# Tuning a minibinder against an exonuclease domain

The starting design is a helical minibinder of 87 residues, set against an exonuclease domain-containing protein from Actinomycetes. Every structure and binding effect described here is inferred by computation, not seen in an experiment.

Starting design: NAYLRELQRLYRELTAEASPEEKRQTLRFFMDIFREIAVARRRRGGASPRDLDAAELKEEIREVLREYPFDPGYSPLARPLRRLLDR

Target: MLQPGAAVILDTETSDLFGAVIELAVIDAATGRKRLDTLVNPGPDHPIQDGAHAVHGITDADLADAPTWAQVLPRLKRATKGRTILAYNADYDATVIRADTARVGLAAGHLADDEQWGCVMLRRSDWSRSPRWQRLGGGHRALDDTRAARQVLLEMTAPAGSRLAIRR

Here is the predicted structure of the unmutated complex.
């Protein structure tokens, strides 16, 4: 549903495969307005690994003055409360968010409720009648990927005439 | 969580001697495997991959490696990963 405030699109970058969250972006699904866009300092036990750095370009030095996960979590909860949380691969983002929340000893609240989450990748597969998932084709950073995922969502929910015009 | 630790273990083992670019490509490969598992489980009734234990995860990875074509650049990664799964 593309009404302002009804859903958000979320993306994370992590320090490693299923590592700690080091970047988090949230936009309104209907409008594209930023609700949250922040780096996260995961602490000294979670240095950014070479493979992850090769993906997103974020360094440990970039995170030195960033808020911790415990400081970011209330902002994330406020940005998502009462809203459908969409992510391109929601199982990944939900998993790392829940793991970090548990690691800092806090309650995930509605973020732990699978029914609050929607996966744009799986919905795209169903919409296109493809048995396979499709690559997002976004950038290297969380905000860019939320915008790319929003374009996919807009295509799937557009009226047929508008959808044809967009595809041109 | 047992499946997260197993995925990380497999990734780190496969990339122990890898360059940063090889690690990036291997990370992308593991993310694609995770996406394939998610699609396959949705087709079977919608269960989340996060409910898997380590043995179940390894079997899902074996099935993905057997059933689904990947980008040709992943060919050098598939055989070493199959060997790790058997240990």
């Amino acid at each position: 549903m593309l009404q302002p405030g009804a859903a958000v699109i979320l993306d994370t970058e992590t320090s490693d495969l299923f590592g700690a969250v080091i970047e988090l972006a949230v936009i309104d699904a209907a409008t594209g307005r930023k609700r949250l866009d922040t780096l996260v300092n995961p602490g000294p036990d979670h240095p950014i690994q070479d493979g992850a750095h090769a993906v997103h370009g974020i360094t440990d030095a970039d995170l030195a003055d960033a808020p911790t996960w415990a400081q970011v979590l209330p902002r994330l909860k406020r940005a998502t409360k009462g809203r459908t949380i969409l992510a391109y691969n929601a199982d990944y983002d939900a998993t790392v968010i829940r793991a970090d929340t548990a690691r800092v000893g806090l309650a995930a609240g509605h973020l732990a409720d699978d029914e609050q989450w929607g996966c744009v990748m799986l919905r795209r597969s169903d919409w296109s009648r493809s048995p396979r998932w499709q690559r997002l084709g976004g950038g290297h950073r969380a905000l860019d990927d939320t915008r790319a995922a929003r374009q996919v969502l807009l295509e799937m929910t557009a009226p047929a005439g508008s959808r044809l015009a967009i595809r041109r | 969580n047992a499946y997260l630790r197993e995925l990380q273990r497999l990734y780190r083992e496969l990339t122990a001697e890898a360059s940063p670019e090889e690690k990036r490509q291997t990370l992308r490969f593991f993310m694609d495997i995770f996406r394939e598992i998610a699609v396959a489980r949705r087709r079977r009734g919608g269960a989340s991959p996060r409910d898997l234990d380590a043995a179940e995860l390894k079997e899902e990875i074996r099935e993905v490696l057997r059933e689904y074509p990947f980008d040709p650049g992943y060919s050098p990664l598939a055989r070493p990963l199959r060997r790790l799964l058997d240990r």

The binder's first helix lies against a target loop carrying Asp16, Leu17 and Phe18. Its second helix runs from the target's Asp50, past Tyr92, to a patch around Leu122, Arg132 and Trp133, and the following loop reaches the target's Asp91. Each trial changes the best design so far, and its swaps are kept only if computed binding goes up.

## 1. What do Y3H, Q8L, K23S and R28D do?

Computed binding stays about level. In the first helix, Leu8 gives up hydrogen bonding to the backbone of target Leu17 and Phe18, and His3 has no steady partner. In the second, Ser23 loses a salt bridge to target Asp50, while Asp28 removes a positive charge beside target Arg135. That relief may offset the losses.

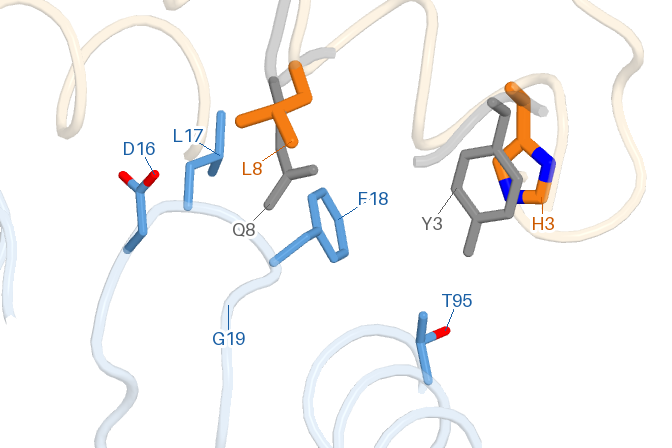
Q8L and Y3H near target Leu17, Phe18 and Thr95, with old side chains gray, new ones orange and target residues blue. Only one of the repeated predictions is pictured each time, with dashes for its possible hydrogen bonds; the text follows the consensus of the predictions, so the two can differ.

## 2. How do Y3W and F30R fare?

Computed binding drops sharply. No reliable pose emerges, so the new contacts are unknown. The binder's Tyr3 only grazed target Thr95, but its Phe30 rested on target Leu17, and a charged arginine probably suits that greasy side chain poorly.

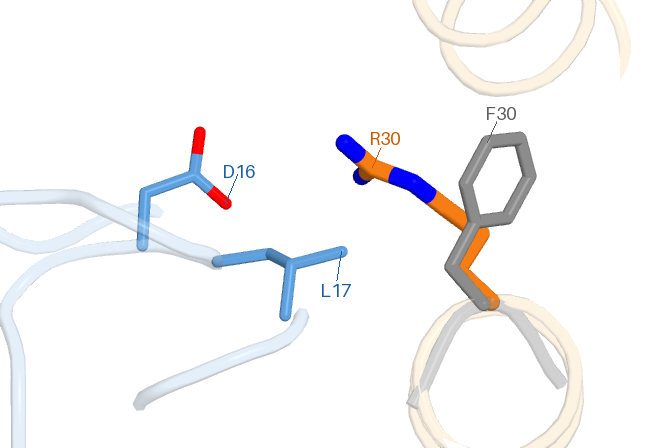
F30R beside target Asp16 and Leu17.

## 3. What if the first helix takes Q8F and R12L?

Computed binding goes down a long way. Phe8 cannot make glutamine's hydrogen bonds to the target backbone, and Leu12 forfeits the salt bridge to target Asp16. Neither settles against the loop, so polar contacts seem to be traded for little in return.

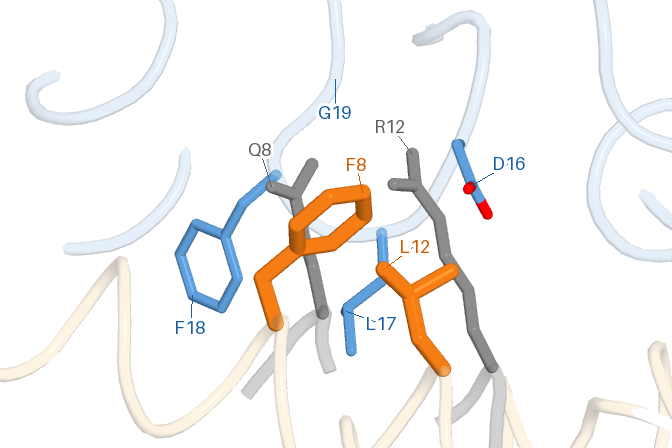
Q8F and R12L along target Asp16, Leu17 and Phe18.

## 4. What happens with P20F and R24L?

The result is a steep fall in computed binding. Early in the second helix, Pro20 lay against target Asp50, and Arg24 against target Ala54 and Val55. The variant cannot be placed with confidence, leaving the cause open.

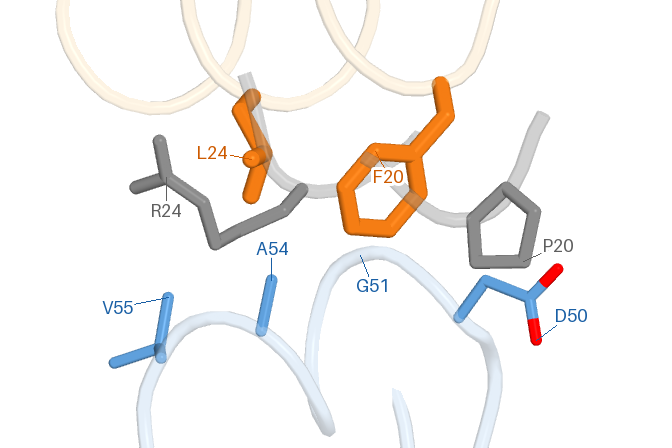
P20F and R24L near target Asp50, Ala54 and Val55.

## 5. Where do Q8F, D32I, V39M and R43Y lead?

They send computed binding far down, and the binder shifts on the target. Ile32 loses the salt bridge to target Arg135, while Met39 and Tyr43 land by target Arg167. The binder's Arg35 also leaves target Trp133, so the damage may reflect the whole rearrangement.

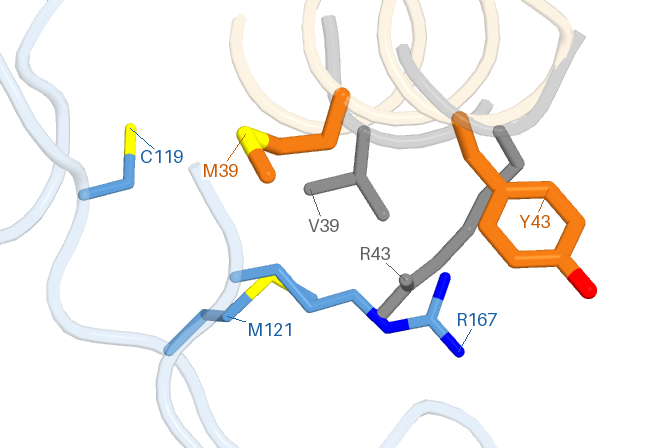
V39M and R43Y near target Cys119, Met121 and Arg167, with the old binder laid onto the new pose.

## 6. How does the second helix take E36Y and R43L?

Computed binding goes down. Glu36 had a salt bridge to target Arg132 and a hydrogen bond to target Trp133, whereas tyrosine merely leans on the tryptophan. Leu43 loses touch with target Pro131. Packing alone apparently does not replace the acid's polar contacts.

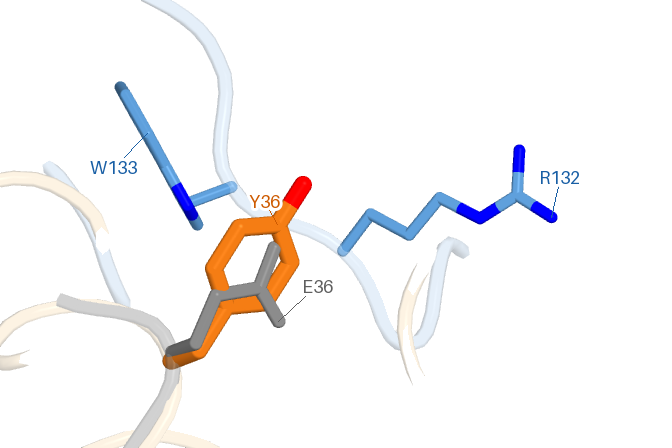
E36Y beside target Arg132 and Trp133.

## 7. What comes of V39L and Y74E?

Computed binding hardly moves. Leu39 keeps valine's contacts with target Leu122 and Trp133 and also reaches Arg132, suggesting room for a larger side chain. In the fourth helix, Glu74 gives up only a glancing contact with target Arg135.

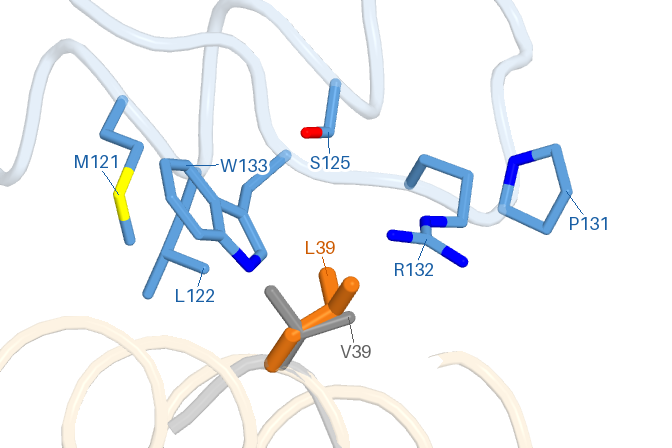
V39L among target Leu122, Arg132 and Trp133.

## 8. What is the effect of Q8A, M31E, R35Q and R42H?

Together they lower computed binding. Ala8 loses the hydrogen bonds to the target loop, and Glu31 abandons methionine's place against target Leu17 and Tyr92, a hydrophobic spot unlikely to welcome charge. Gln35 and His42 keep their main neighbours, making the first two swaps the likelier culprits.

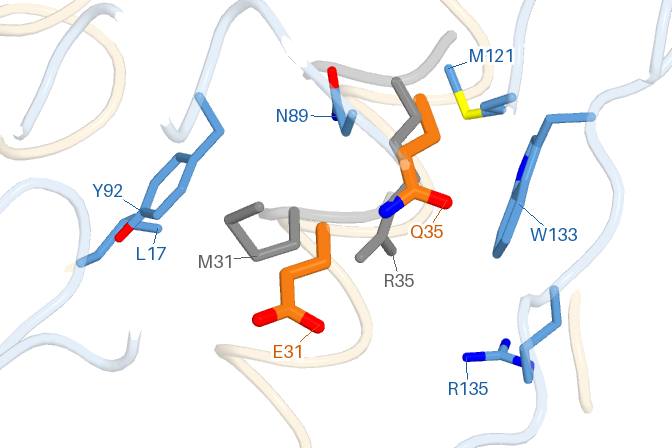
M31E and R35Q near target Leu17, Tyr92, Met121 and Trp133.

## 9. How do L7M and R42H fare?

Computed binding goes up, and both swaps are carried forward. In the first helix, flexible Met7 keeps the contact with target Phe18, which the binder's Tyr3 now joins. Late in the second, His42 stays on target Leu122 and replaces a salt bridge to target Asp126 with close packing and a hydrogen bond. Either swap could be responsible, since neither is tried alone.

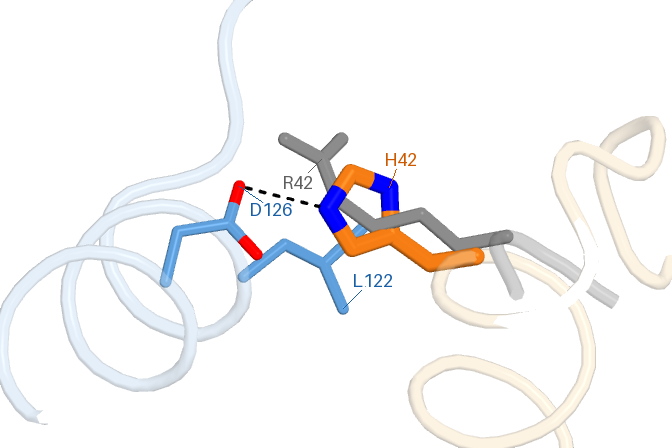
R42H beside target Leu122 and Asp126.

## 10. What do P20N, M31F, R35I and R43L do?

Computed binding falls far below that of the best design so far. All four second-helix positions keep their packing partners, although the binder's Val39 slips off target Arg132 and its His42 sits less snugly on target Asp126. These small changes do not explain so large a drop.

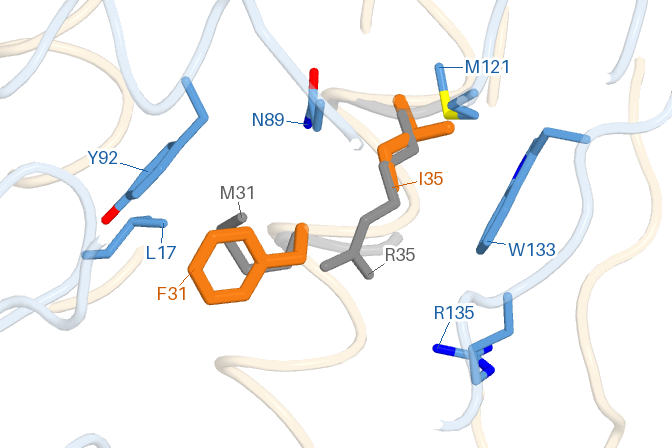
M31F and R35I near target Leu17, Tyr92, Met121 and Trp133.

## 11. What if M31F comes with E36H?

This pair takes computed binding down. Phe31 meets the same target residues as methionine, Leu17 and Tyr92. His36, however, loses the salt bridge to target Arg132 and the hydrogen bond to Trp133. As in trial 6, removing the glutamate is a plausible cost.

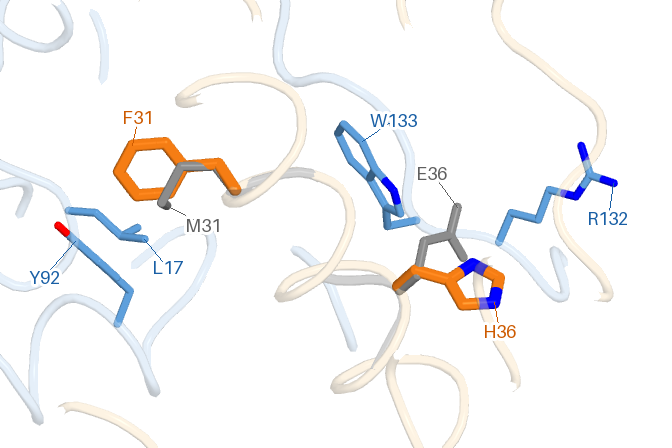
M31F and E36H with target Leu17, Tyr92, Arg132 and Trp133.

## 12. What happens with Y11W and R28V?

Computed binding declines. The local changes look helpful: Trp11 adds a hydrogen bond to target Asp16 and reaches Gly51, while Val28 removes a like charge near target Arg135. Elsewhere, though, the binder's Glu36 loses its hydrogen bond to target Trp133, which may contribute.

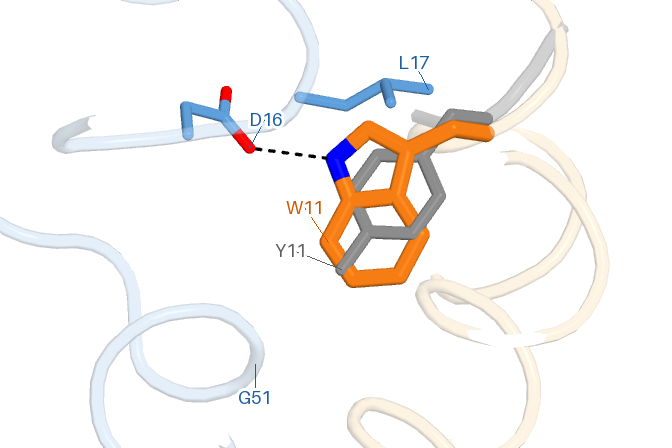
Y11W beside target Asp16, Leu17 and Gly51.

## 13. Where do L4V, R5E, L27Y and V39F lead?

Up goes computed binding, and all four swaps join the best design so far. In the second helix, Tyr27 extends beyond target Leu17 and Ala52 to Asp16, Gly51 and Val55. Phe39 adds target Ser125 and Pro131 to valine's partners. Val4 stays on target Phe18, and Glu5 has no steady contact. The two rings, covering more surface, are the likeliest source of the gain, though neither is isolated.

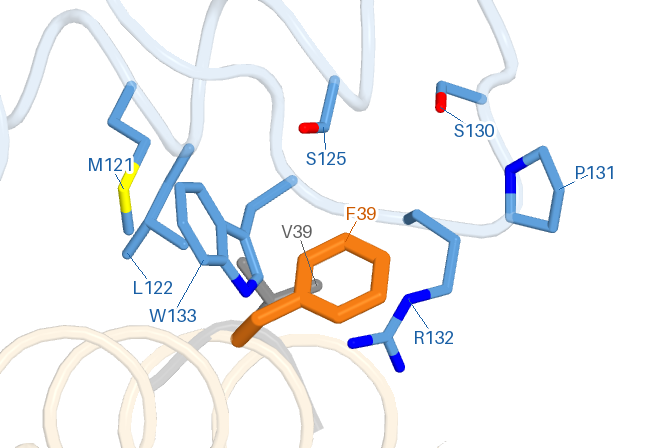
V39F among target Leu122, Ser125, Pro131, Arg132 and Trp133.

## 14. What comes of N1H, M7Q, F30K and M31F?

Computed binding goes down steeply. Gln7 leaves target Phe18, and the binder's Tyr3 and Gln8 lose their hold on it too. Lys30 gains a salt bridge to target Asp16 but puts charge beside Leu17. Phe31 keeps its partners, and terminal His1 has none. Polar side chains seem a poor match for the loop's hydrophobic pair.

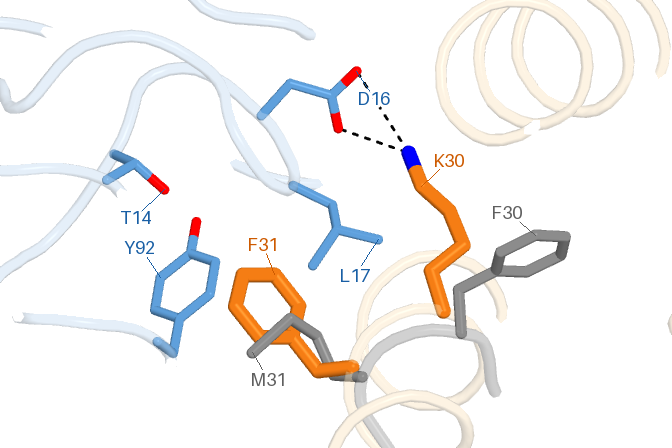
F30K and M31F near target Asp16, Leu17 and Tyr92.

## 15. What is the effect of Y3M, K23Y, Y27L and R50N?

Computed binding is essentially unchanged. Leu27 covers less than tyrosine did, but Tyr23, giving up the salt bridge to target Asp50, takes over contacts with target Asp16 and Gly51. Met3 loses a hydrogen bond to target Thr95, while the binder's loop residue Asn50 gains one there and sheds arginine's salt bridges. These exchanges may roughly cancel.

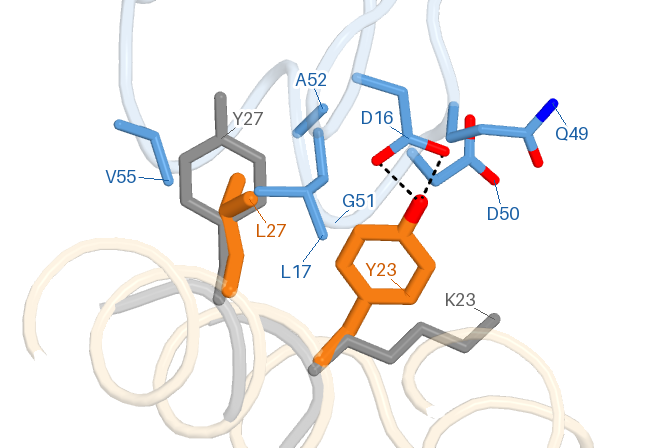
K23Y and Y27L near target Asp16, Leu17, Asp50 and Gly51.

## 16. How do Q8E, Y11S, D32E and F39L fare?

Computed binding ends up lower. Glu8 lacks the amide that bonded to the target backbone, and little Ser11 scarcely reaches target Leu17. Leu39 loses the ring's contacts with target Ser125 and Pro131, while Glu32 preserves the salt bridge to target Arg135. Thinner contact on both helices probably accounts for the decline.

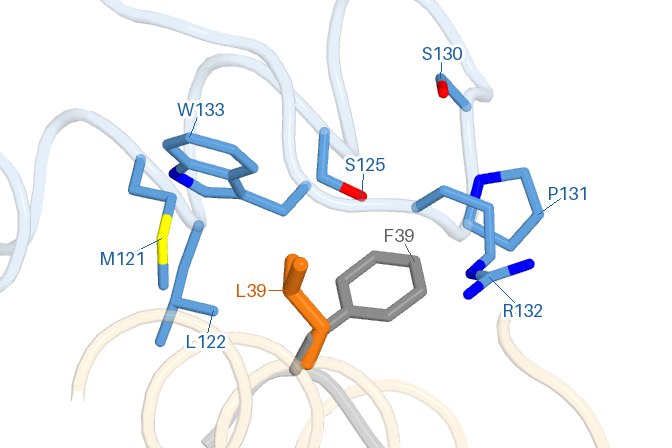
F39L among target Leu122, Ser125, Pro131 and Trp133.

## What this target wants from a binder

The best design overall comes from trial 13. It carries L4V, R5E, L7M, L27Y, V39F and R42H, with a confidently modelled interface and computed binding far above the start.

Final design: NAYVEEMQRLYRELTAEASPEEKRQTYRFFMDIFREIAFARHRRGGASPRDLDAAELKEEIREVLREYPFDPGYSPLARPLRRLLDR

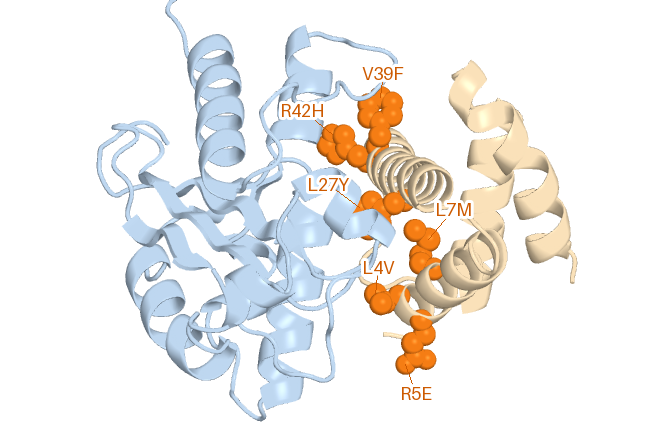
The final complex, with the target pale blue, the binder pale orange and side chains that differ from the start as orange spheres.

The predictions favor hydrophobic cover for the target's Leu17, Phe18 and Tyr92, supplied by binder positions 3, 4, 7, 11, 30, 31 and 34. The binder's Gln8 adds hydrogen bonds to the target backbone, though one variant loses them at no net cost. Aromatic rings appear to suit binder position 27, between the target's Leu17 and Val55, and position 39, between its Leu122 and Trp133.

Around that second patch, the favored binder has an acid at 32 facing target Arg135, glutamate at 36 bonding to target Trp133, and histidine at 42 against target Asp126.

Since swaps always come in groups, the warnings are tentative. The predictions argue against charge at binder positions 30 and 31, against phenylalanine at 8 or 31, and against replacing Pro20 or Glu36. More broadly, they discourage trading a polar contact for a greasy side chain that finds nothing to rest on.